# Designing a minibinder against a class-III aminotransferase family protein from Mycobacterium

Q: What is the target?

A: It is a class-III aminotransferase family protein from Mycobacterium, and the sequence shown may be only one domain of it. Enzymes of this class typically use a vitamin B6-derived cofactor to move amino groups between molecules.

Target sequence: MIEADGLIARAAEYGRYLRARLDELAAEFPGLVLDVRGRGLMCAFSLPTTTDRDELIRRLWQRRVIVLPSGSDSVRFRPALTVSRAEIDEAAEAVRHAVEDLA

Q: What does the binding site look like?

A: It is rich in arginine. Helix residues R16 and R19, loop residues R37, R39 and R78, and strand residue R76 all carry positive charge. Beside them lies a greasy patch formed by I8, A11, A12, L41 and M42, with small residues G38, C43, A44, S70 and G71 nearby.

Q: What is the binder at the outset?

A: It is an 84-residue minibinder that meets the target mainly through strands 2 and 3, the loops beside strand 3, and helix 2.

Starting design: MNEDKLPVSDKEKKEFLQEILEFVKELKEKKGYSAKLKVKPNYIELVVYDKKGNELIGDLFELPNQKDFKEQKKEFEEFKKLFQ

Q: How far can the answers below be trusted?

A: Structures and binding outcomes alike are a prediction model's reasonable guesses, not laboratory measurements. Each variant is compared with the incumbent, the best design so far, and replaces it only if predicted to bind better.

## 1. E55K, L60I, E62D

Q: In the starting design, the first incumbent, the binder's loop residue E55 forms salt bridges with the target's R16 and R39. On strand 3, L60 packs against the target's R37, G38, M42, C43 and A44, while E62 pairs with R37 and both hydrogen-bonds to and packs on S70. Evaluate how E55K, L60I and E62D together affect this binder compared with the incumbent.

A: The variant probably underperforms the incumbent by a wide margin, so the incumbent stays. The model finds no placement it trusts, which leaves no new contacts to read. E55K may contribute, since it brings positive charge towards two arginines, but the three mutations cannot be separated.

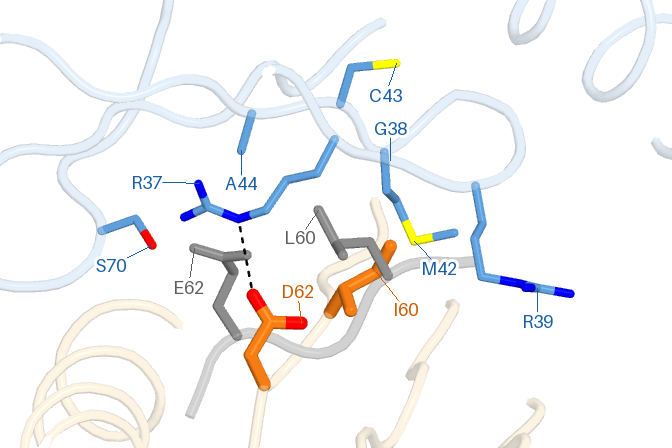
Close-up of L60I and E62D, with the old side chains in gray, the new ones in orange and the target's residues, including R37, M42 and S70, in blue. Here and below, any dashes link polar atoms that lie close in one sampled model; some don't hold up in repeat predictions, and the text doesn't count them.

## 2. P41E, I57L, E75L

Q: The binder's loop residue P41 has no steady target contact. On strand 3, I57 packs on the target's I8, A12 and L41; on helix 2, E75 packs on M42 and forms a salt bridge with R78. Before I put P41E, I57L and E75L on the order sheet, tell me: do they hurt binding to the target?

A: No, the prediction is essentially neutral, and the incumbent stays. L57 keeps its predecessor's contacts and adds the target's A11. L75 packs on R78 but loses the salt bridge and M42. Elsewhere, the binder's D59 gains a salt bridge with R78 while D68 loses one with R76. Gains and losses may roughly cancel; E41 still touches nothing steadily.

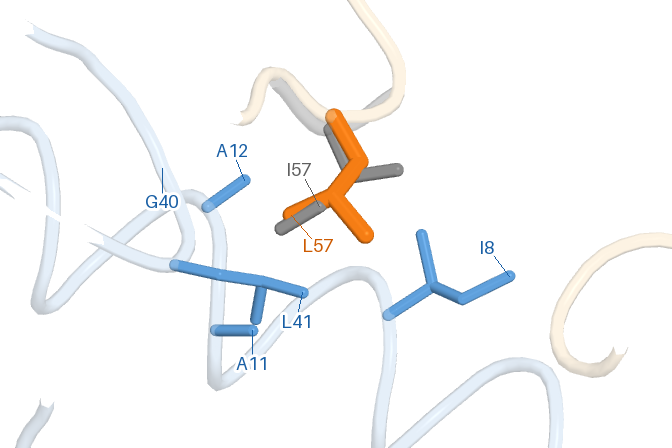
Close-up of I57L beside the target's I8, A11, A12, G40 and L41.

## 3. E45I, E75K

Q: On strand 2, the binder's E45 forms a salt bridge with the target's R19, hydrogen-bonds to the backbone of G38 and packs on that glycine. E75 on helix 2 packs on M42 and pairs with R78. Is the E45I, E75K variant worth synthesizing if my goal is tighter binding?

A: No, it probably binds far worse, and the incumbent stays. The predicted pose is too uncertain to show what replaces the old contacts. Both mutations remove negative charge from an arginine-rich site, a plausible cause, though their shares are unknown.

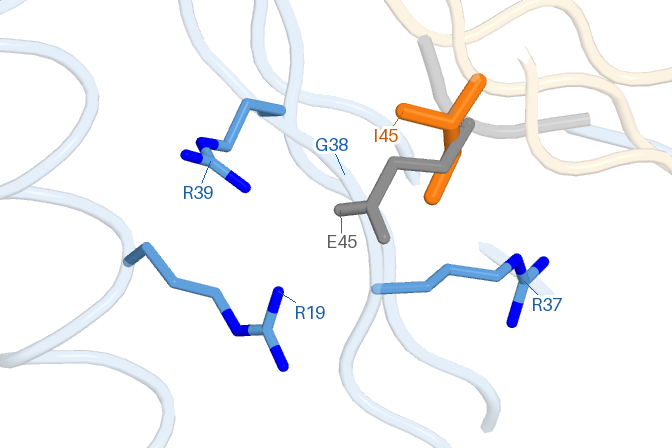
Close-up of E45I with the target's R19, R37, G38 and R39.

## 4. L60I, D68H, E75Y

Q: The binder's L60 packs on the target's R37, G38, M42, C43 and A44. On helix 2, D68 hydrogen-bonds to the backbone of G71 and forms a salt bridge with R76, while E75 packs on M42 and pairs with R78. With respect to the target, does the L60I, D68H, E75Y variant bind more tightly than the incumbent?

A: No; predicted binding is much weaker, and the incumbent stays. No reliable pose emerges, so the new contacts are unknown. Losing the acid at 68 may matter, as may the change of side-chain shape at 60, but this variant cannot say which.

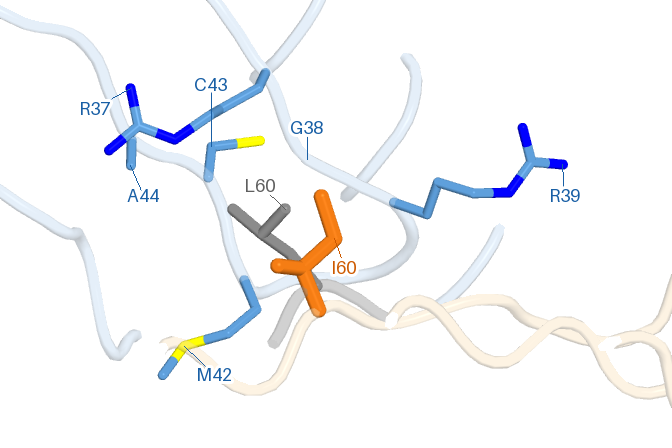
Close-up of L60I with the target's R37, G38, R39, M42, C43 and A44.

## 5. Y49Q, E55N, E62F

Q: On strand 2, the binder's Y49 only grazes the target's R39. E55 forms salt bridges with R16 and R39, and E62 pairs with R37 while hydrogen-bonding to and packing on S70. Does the Y49Q, E55N, E62F variant bind the target less well than the incumbent?

A: Yes, much less well by prediction, so the incumbent stays. The model cannot place this variant with confidence. Two acids that faced arginines are gone, which likely costs binding, though the three mutations remain entangled.

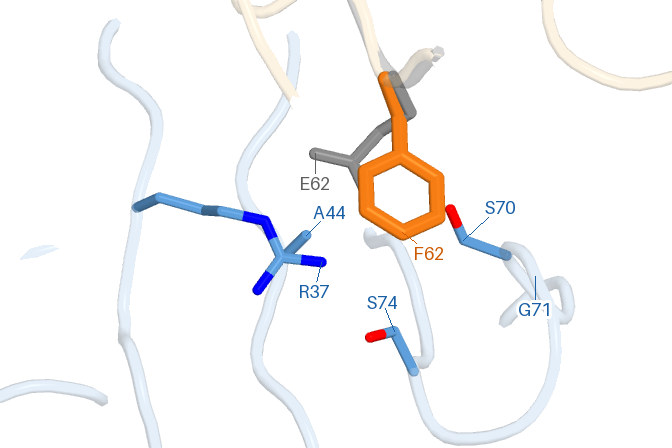
Close-up of E62F, with the variant laid onto the earlier design's pose, near the target's R37, A44, S70, G71 and S74.

## 6. E45K, E75L

Q: The binder's E45 pairs with the target's R19, hydrogen-bonds to the backbone of G38 and packs there; E75 packs on M42 and pairs with R78. Evaluate how E45K and E75L together affect this binder compared with the incumbent.

A: The variant probably underperforms the incumbent, which stays. Its contacts cannot be read from so unsure a pose. E75L was also part of the near-neutral variant 2, so E45K is the likelier problem: it sets a positive charge near the target's R19.

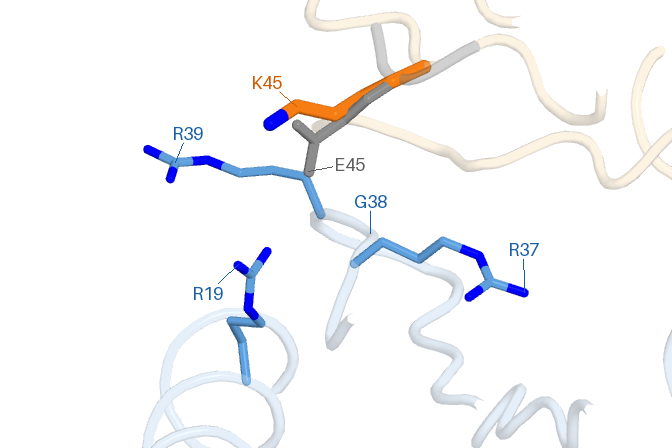
Close-up of E45K with the target's R19, R37, G38 and R39.

## 7. E45T, E55D

Q: The binder's E45 has its salt bridge with the target's R19 and its hydrogen bond and packing at G38, while E55 pairs with R16 and R39. Before I put E45T and E55D on the order sheet, tell me: do they hurt binding to the target?

A: Yes, predicted binding suffers, and the incumbent stays. T45 has only a marginal touch on G38, and D55 keeps the salt bridge with R39 but not the one with R16. The shorter, uncharged threonine and the shorter aspartate both plausibly give something up, in unknown proportion.

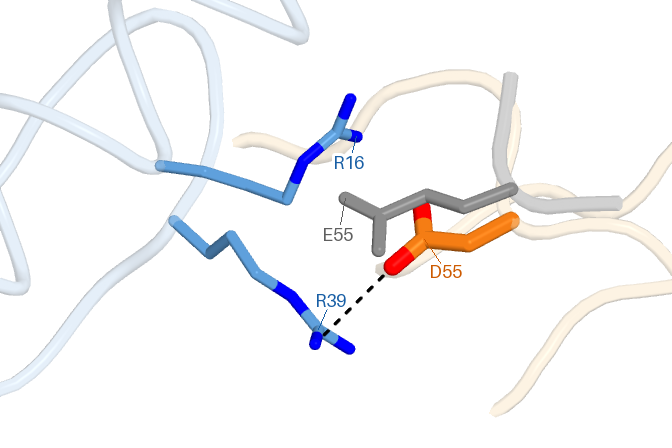
Close-up of E55D with the target's R16 and R39.

## 8. I57L, N65T

Q: The binder's I57 packs on the target's I8, A12 and L41, and its loop residue N65 makes slight contact with G71. Is the I57L, N65T variant worth synthesizing if my goal is tighter binding?

A: Yes, likely worth it: binding is predicted to improve, and both mutations carry forward in the new incumbent. L57 again reaches A11 as well as the earlier three residues, a reasonable fit for a greasy side chain on a greasy patch. T65 touches G71 as lightly as before, but its share of the gain is not isolated.

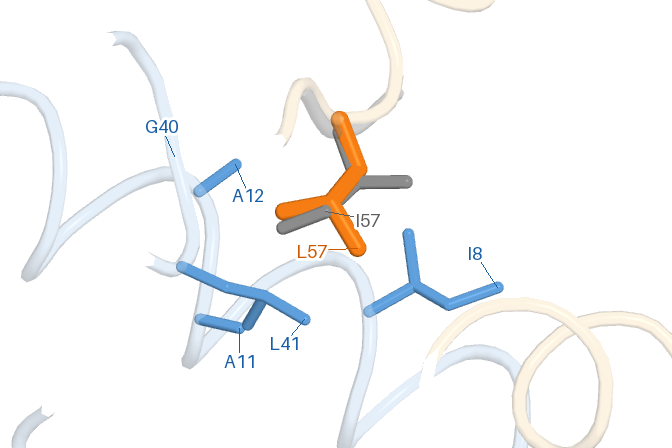
Close-up of I57L with the target's I8, A11, A12, G40 and L41.

## 9. N54K, P64A, E75Y

Q: In the updated binder, loop residue N54 has no steady target contact, P64 packs on the target's G71, and E75 packs on M42 and R78 while also pairing with R78. With respect to the target, does the N54K, P64A, E75Y variant bind more tightly than the incumbent?

A: Yes, it is predicted to bind more tightly, and all three mutations carry forward. Y75 packs on R78 and hydrogen-bonds to R76, while the binder's D59 gains a salt bridge with R78. An aromatic ring can pack well on arginine, which may help. A64 makes less of G71 than proline did, and K54 still has no steady contact; the credit cannot be divided.

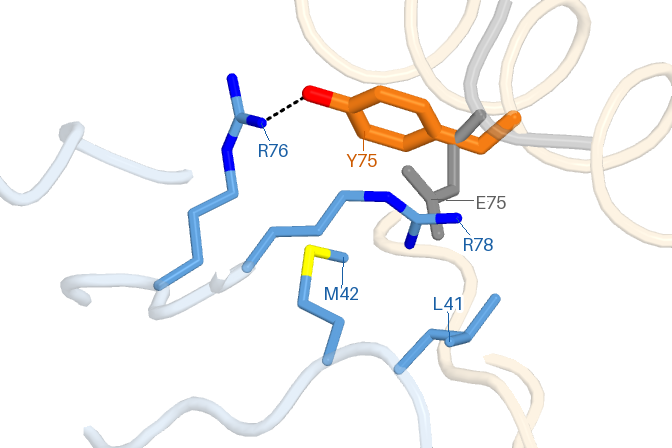
Close-up of E75Y with the target's L41, M42, R76 and R78.

## 10. L60I, D68M

Q: The binder's L60 packs on the target's R37, G38, M42, C43 and A44, and D68 now hydrogen-bonds to the backbone of G71 without a salt bridge to R76. Does the L60I, D68M variant bind the target less well than the incumbent?

A: Yes, far less well by prediction, so the incumbent stays. There is no dependable pose from which to read contacts. Methionine cannot replace the acid's charge, a possible cost, but L60I changes alongside it.

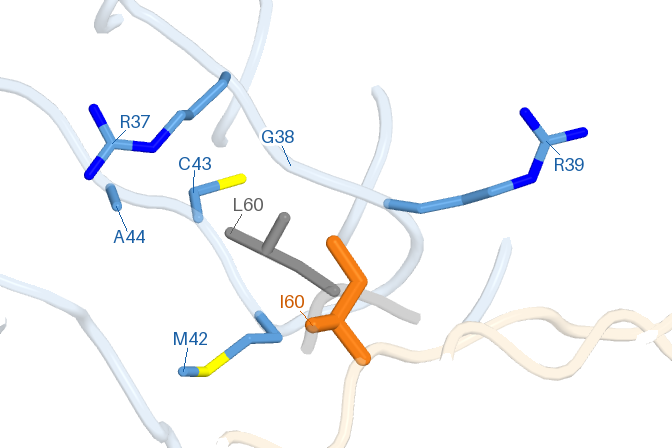
Close-up of L60I in this variant, with the target's R37, G38, R39, M42, C43 and A44.

## 11. Y43A, L56I, D59M

Q: The binder's Y43 on strand 2 packs on the target's R37. On strand 3, L56 lightly touches I8 and A12, while D59 has a backbone-to-backbone hydrogen bond with R39, packs on L41 and forms a salt bridge with R78. Evaluate how Y43A, L56I and D59M together affect this binder compared with the incumbent.

A: The variant probably underperforms the incumbent badly, and the incumbent stays. The model offers no trustworthy arrangement of the new side chains. Y43A removes an aromatic ring and D59M a negative charge, both plausible losses beside arginines, but they are not separated here.

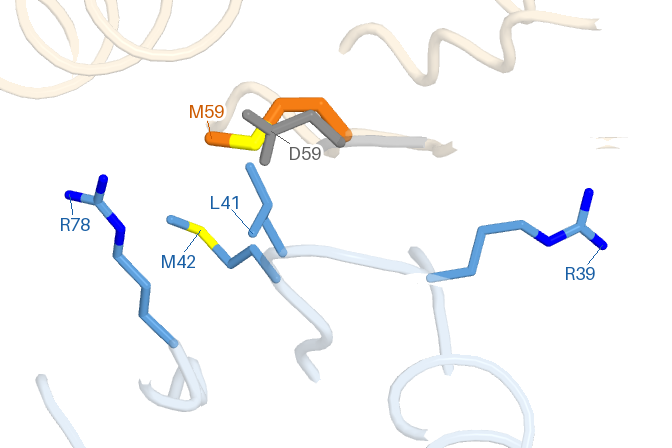
Close-up of D59M with the target's R39, L41, M42 and R78.

## 12. Q72S

Q: On helix 2, the binder's Q72 lightly touches the target's M42 and R76. Before I put Q72S on the order sheet, tell me: does it hurt binding to the target?

A: No, it is actually predicted to help, and this single mutation carries forward. S72 itself has no steady contact. Nearby, Y75 now packs on M42, but L60 loses its packing on A44 and F79 its packing on L41. These mixed changes do not clearly explain the gain.

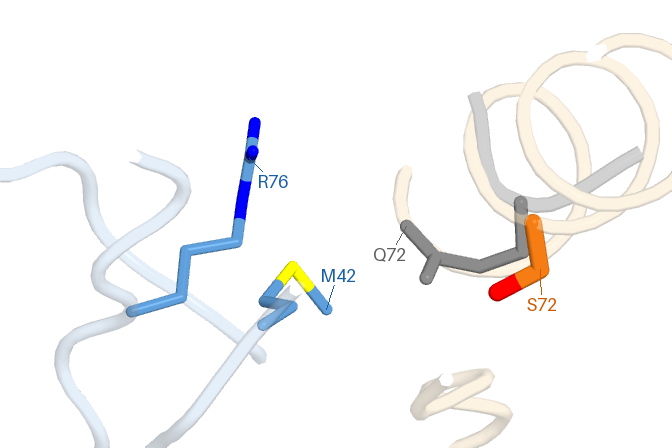
Close-up of Q72S with the target's M42 and R76.

## 13. S34T

Q: The binder's S34, on strand 1, has no steady contact with the target. Is the S34T variant worth synthesizing if my goal is tighter binding?

A: Probably not; predicted binding looks unchanged, and the incumbent stays. T34 also lacks a steady contact, in keeping with a small, polar-for-polar swap away from the interface.

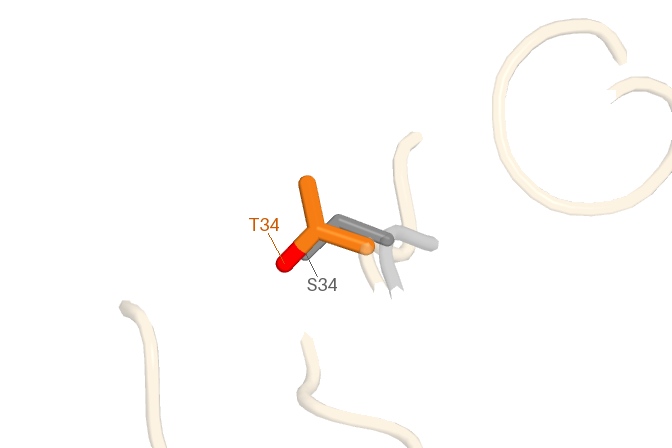
Close-up of S34T, with no target residue near enough to be drawn.

## 14. K5F, F61Y

Q: The binder's K5, in a loop, and F61, on strand 3, both lack steady target contacts. With respect to the target, does the K5F, F61Y variant bind more tightly than the incumbent?

A: No, predicted binding is essentially unchanged, and the incumbent stays. Neither new side chain makes a steady contact. The binder's Y49 gains a hydrogen bond to the target's R39, yet that brings no predicted improvement.

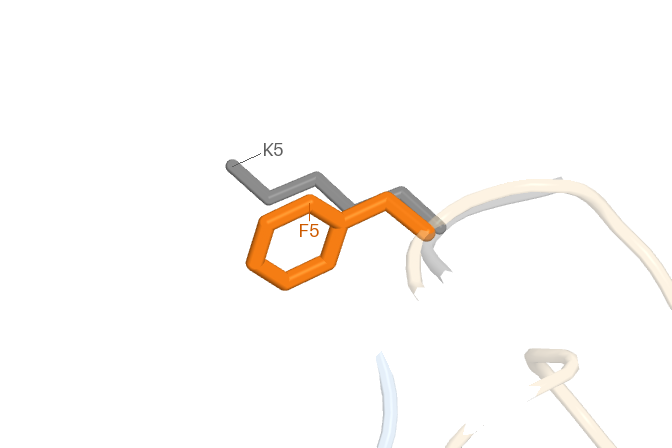
Close-up of K5F, with no target residue near enough to be drawn.

## 15. D59M

Q: The binder's D59 has its backbone hydrogen bond with the target's R39, packs on L41 and pairs with R78. Does the D59M variant, changed at this position alone, bind the target less well than the incumbent?

A: Yes, far less well by prediction, and the incumbent stays. M59 keeps the backbone hydrogen bond and the packing on L41, and adds M42. The binder's E78 takes up a salt bridge with R78, L60 regains A44 and F79 regains L41, but E45 loses its hydrogen bond to G38. Despite the added packing, losing the negative charge at 59 is the likeliest cost.

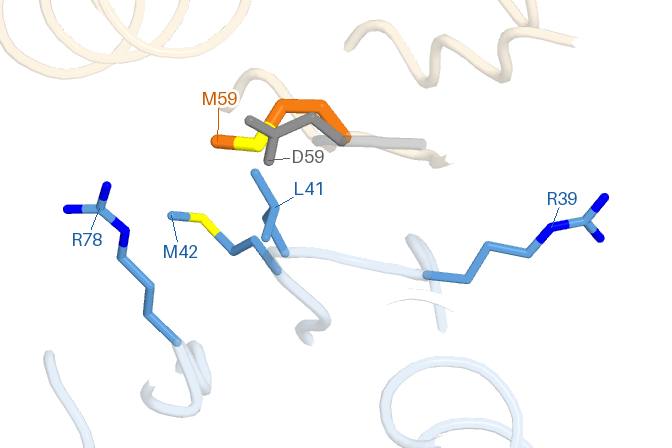
Close-up of D59M as a single mutation, with the target's R39, L41, M42 and R78.

## 16. E55N, L60V

Q: The binder's E55 now pairs with the target's R39 alone, and L60 packs on R37, G38, M42 and C43. Evaluate how E55N and L60V together affect this binder compared with the incumbent.

A: The variant probably underperforms the incumbent by a large margin, and the incumbent stays. N55 only skims R39, and V60 loses C43. Y75 also loses its contacts with M42 and R76, while Y43 gains a hydrogen bond to D35 and G58 a backbone one with R39. A lost charge and a smaller greasy side chain probably both count, in unknown shares.

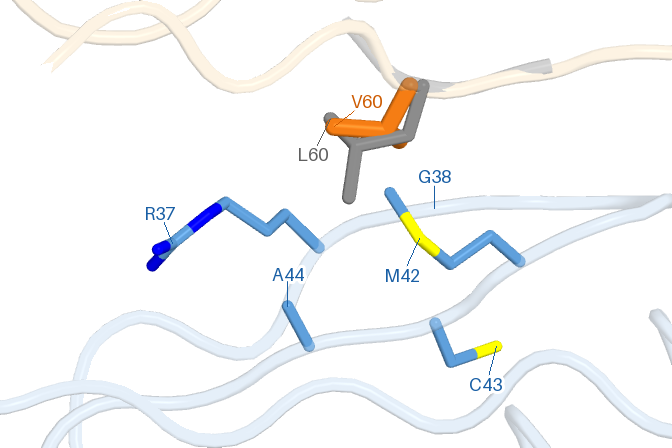
Close-up of L60V with the target's R37, G38, M42, C43 and A44.

## 17. E55K, L60N

Q: The binder's E55 pairs with the target's R39, and L60 packs on R37, G38, M42 and C43. Before I put E55K and L60N on the order sheet, tell me: do they hurt binding to the target?

A: Yes, predicted binding suffers severely, and the incumbent stays. With no settled pose, the new contacts are unknown. Lysine would face an arginine, and asparagine is a polar stand-in for a greasy residue; either could be responsible.

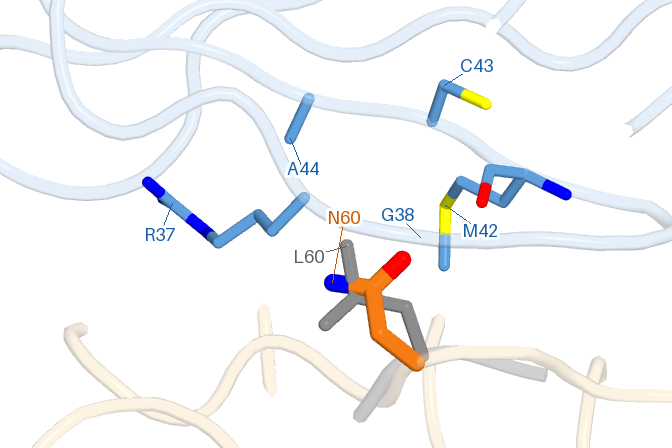
Close-up of L60N with the target's R37, G38, M42, C43 and A44.

## The final design and what this target wants

Q: Which design finishes as the best?

A: The incumbent from variant 12, carrying N54K, I57L, P64A, N65T, Q72S and E75Y. It is predicted to bind far better than the starting design, with a confident modelled interface.

Final design: MNEDKLPVSDKEKKEFLQEILEFVKELKEKKGYSAKLKVKPNYIELVVYDKKGKELLGDLFELATQKDFKESKKYFEEFKKLFQ

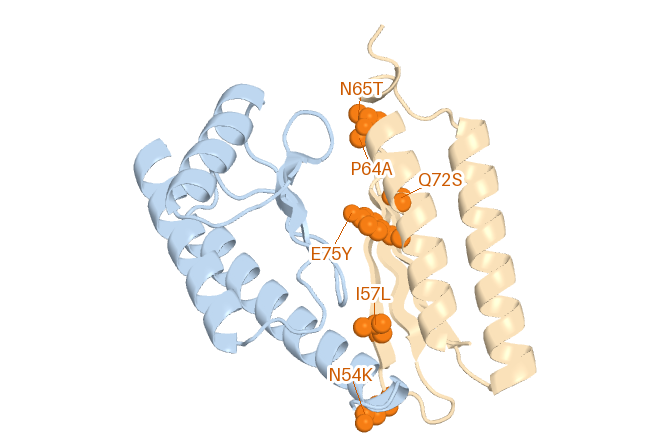
The whole final complex, with the target in pale blue, the binder in pale orange, and the side chains that differ from the start as orange spheres.

Q: What does this target want from a binder?

A: The predictions favor acids facing its arginines. The clearest case is D59, where methionine alone is costly even though it packs well. Glutamate at 45, 55 and 62 and aspartate at 68 also look worth keeping: every variant that changes them is predicted to do worse, though always with other mutations present. Lysine at 45 or 55 looks especially unwise on charge grounds.

The greasy patch favors a well-fitted hydrophobic side chain. Leucine at 57 reaches I8, A11, A12 and L41 and appears in one neutral and one improved variant. Leucine at 60 is best left alone, since isoleucine, valine and asparagine all appear only in much worse variants, again never by themselves.

At 75, tyrosine looks suitable beside M42, R76 and R78, although its benefit is not isolated and it also appears in one poor combination. Y43 likewise seems worth keeping against R37, on evidence from a single mixed variant.

Away from the contacts, changes at 5, 34 and 61 bring little predicted return. Q72S is a reminder that a helpful mutation need not touch the target itself, even when the reason stays unclear.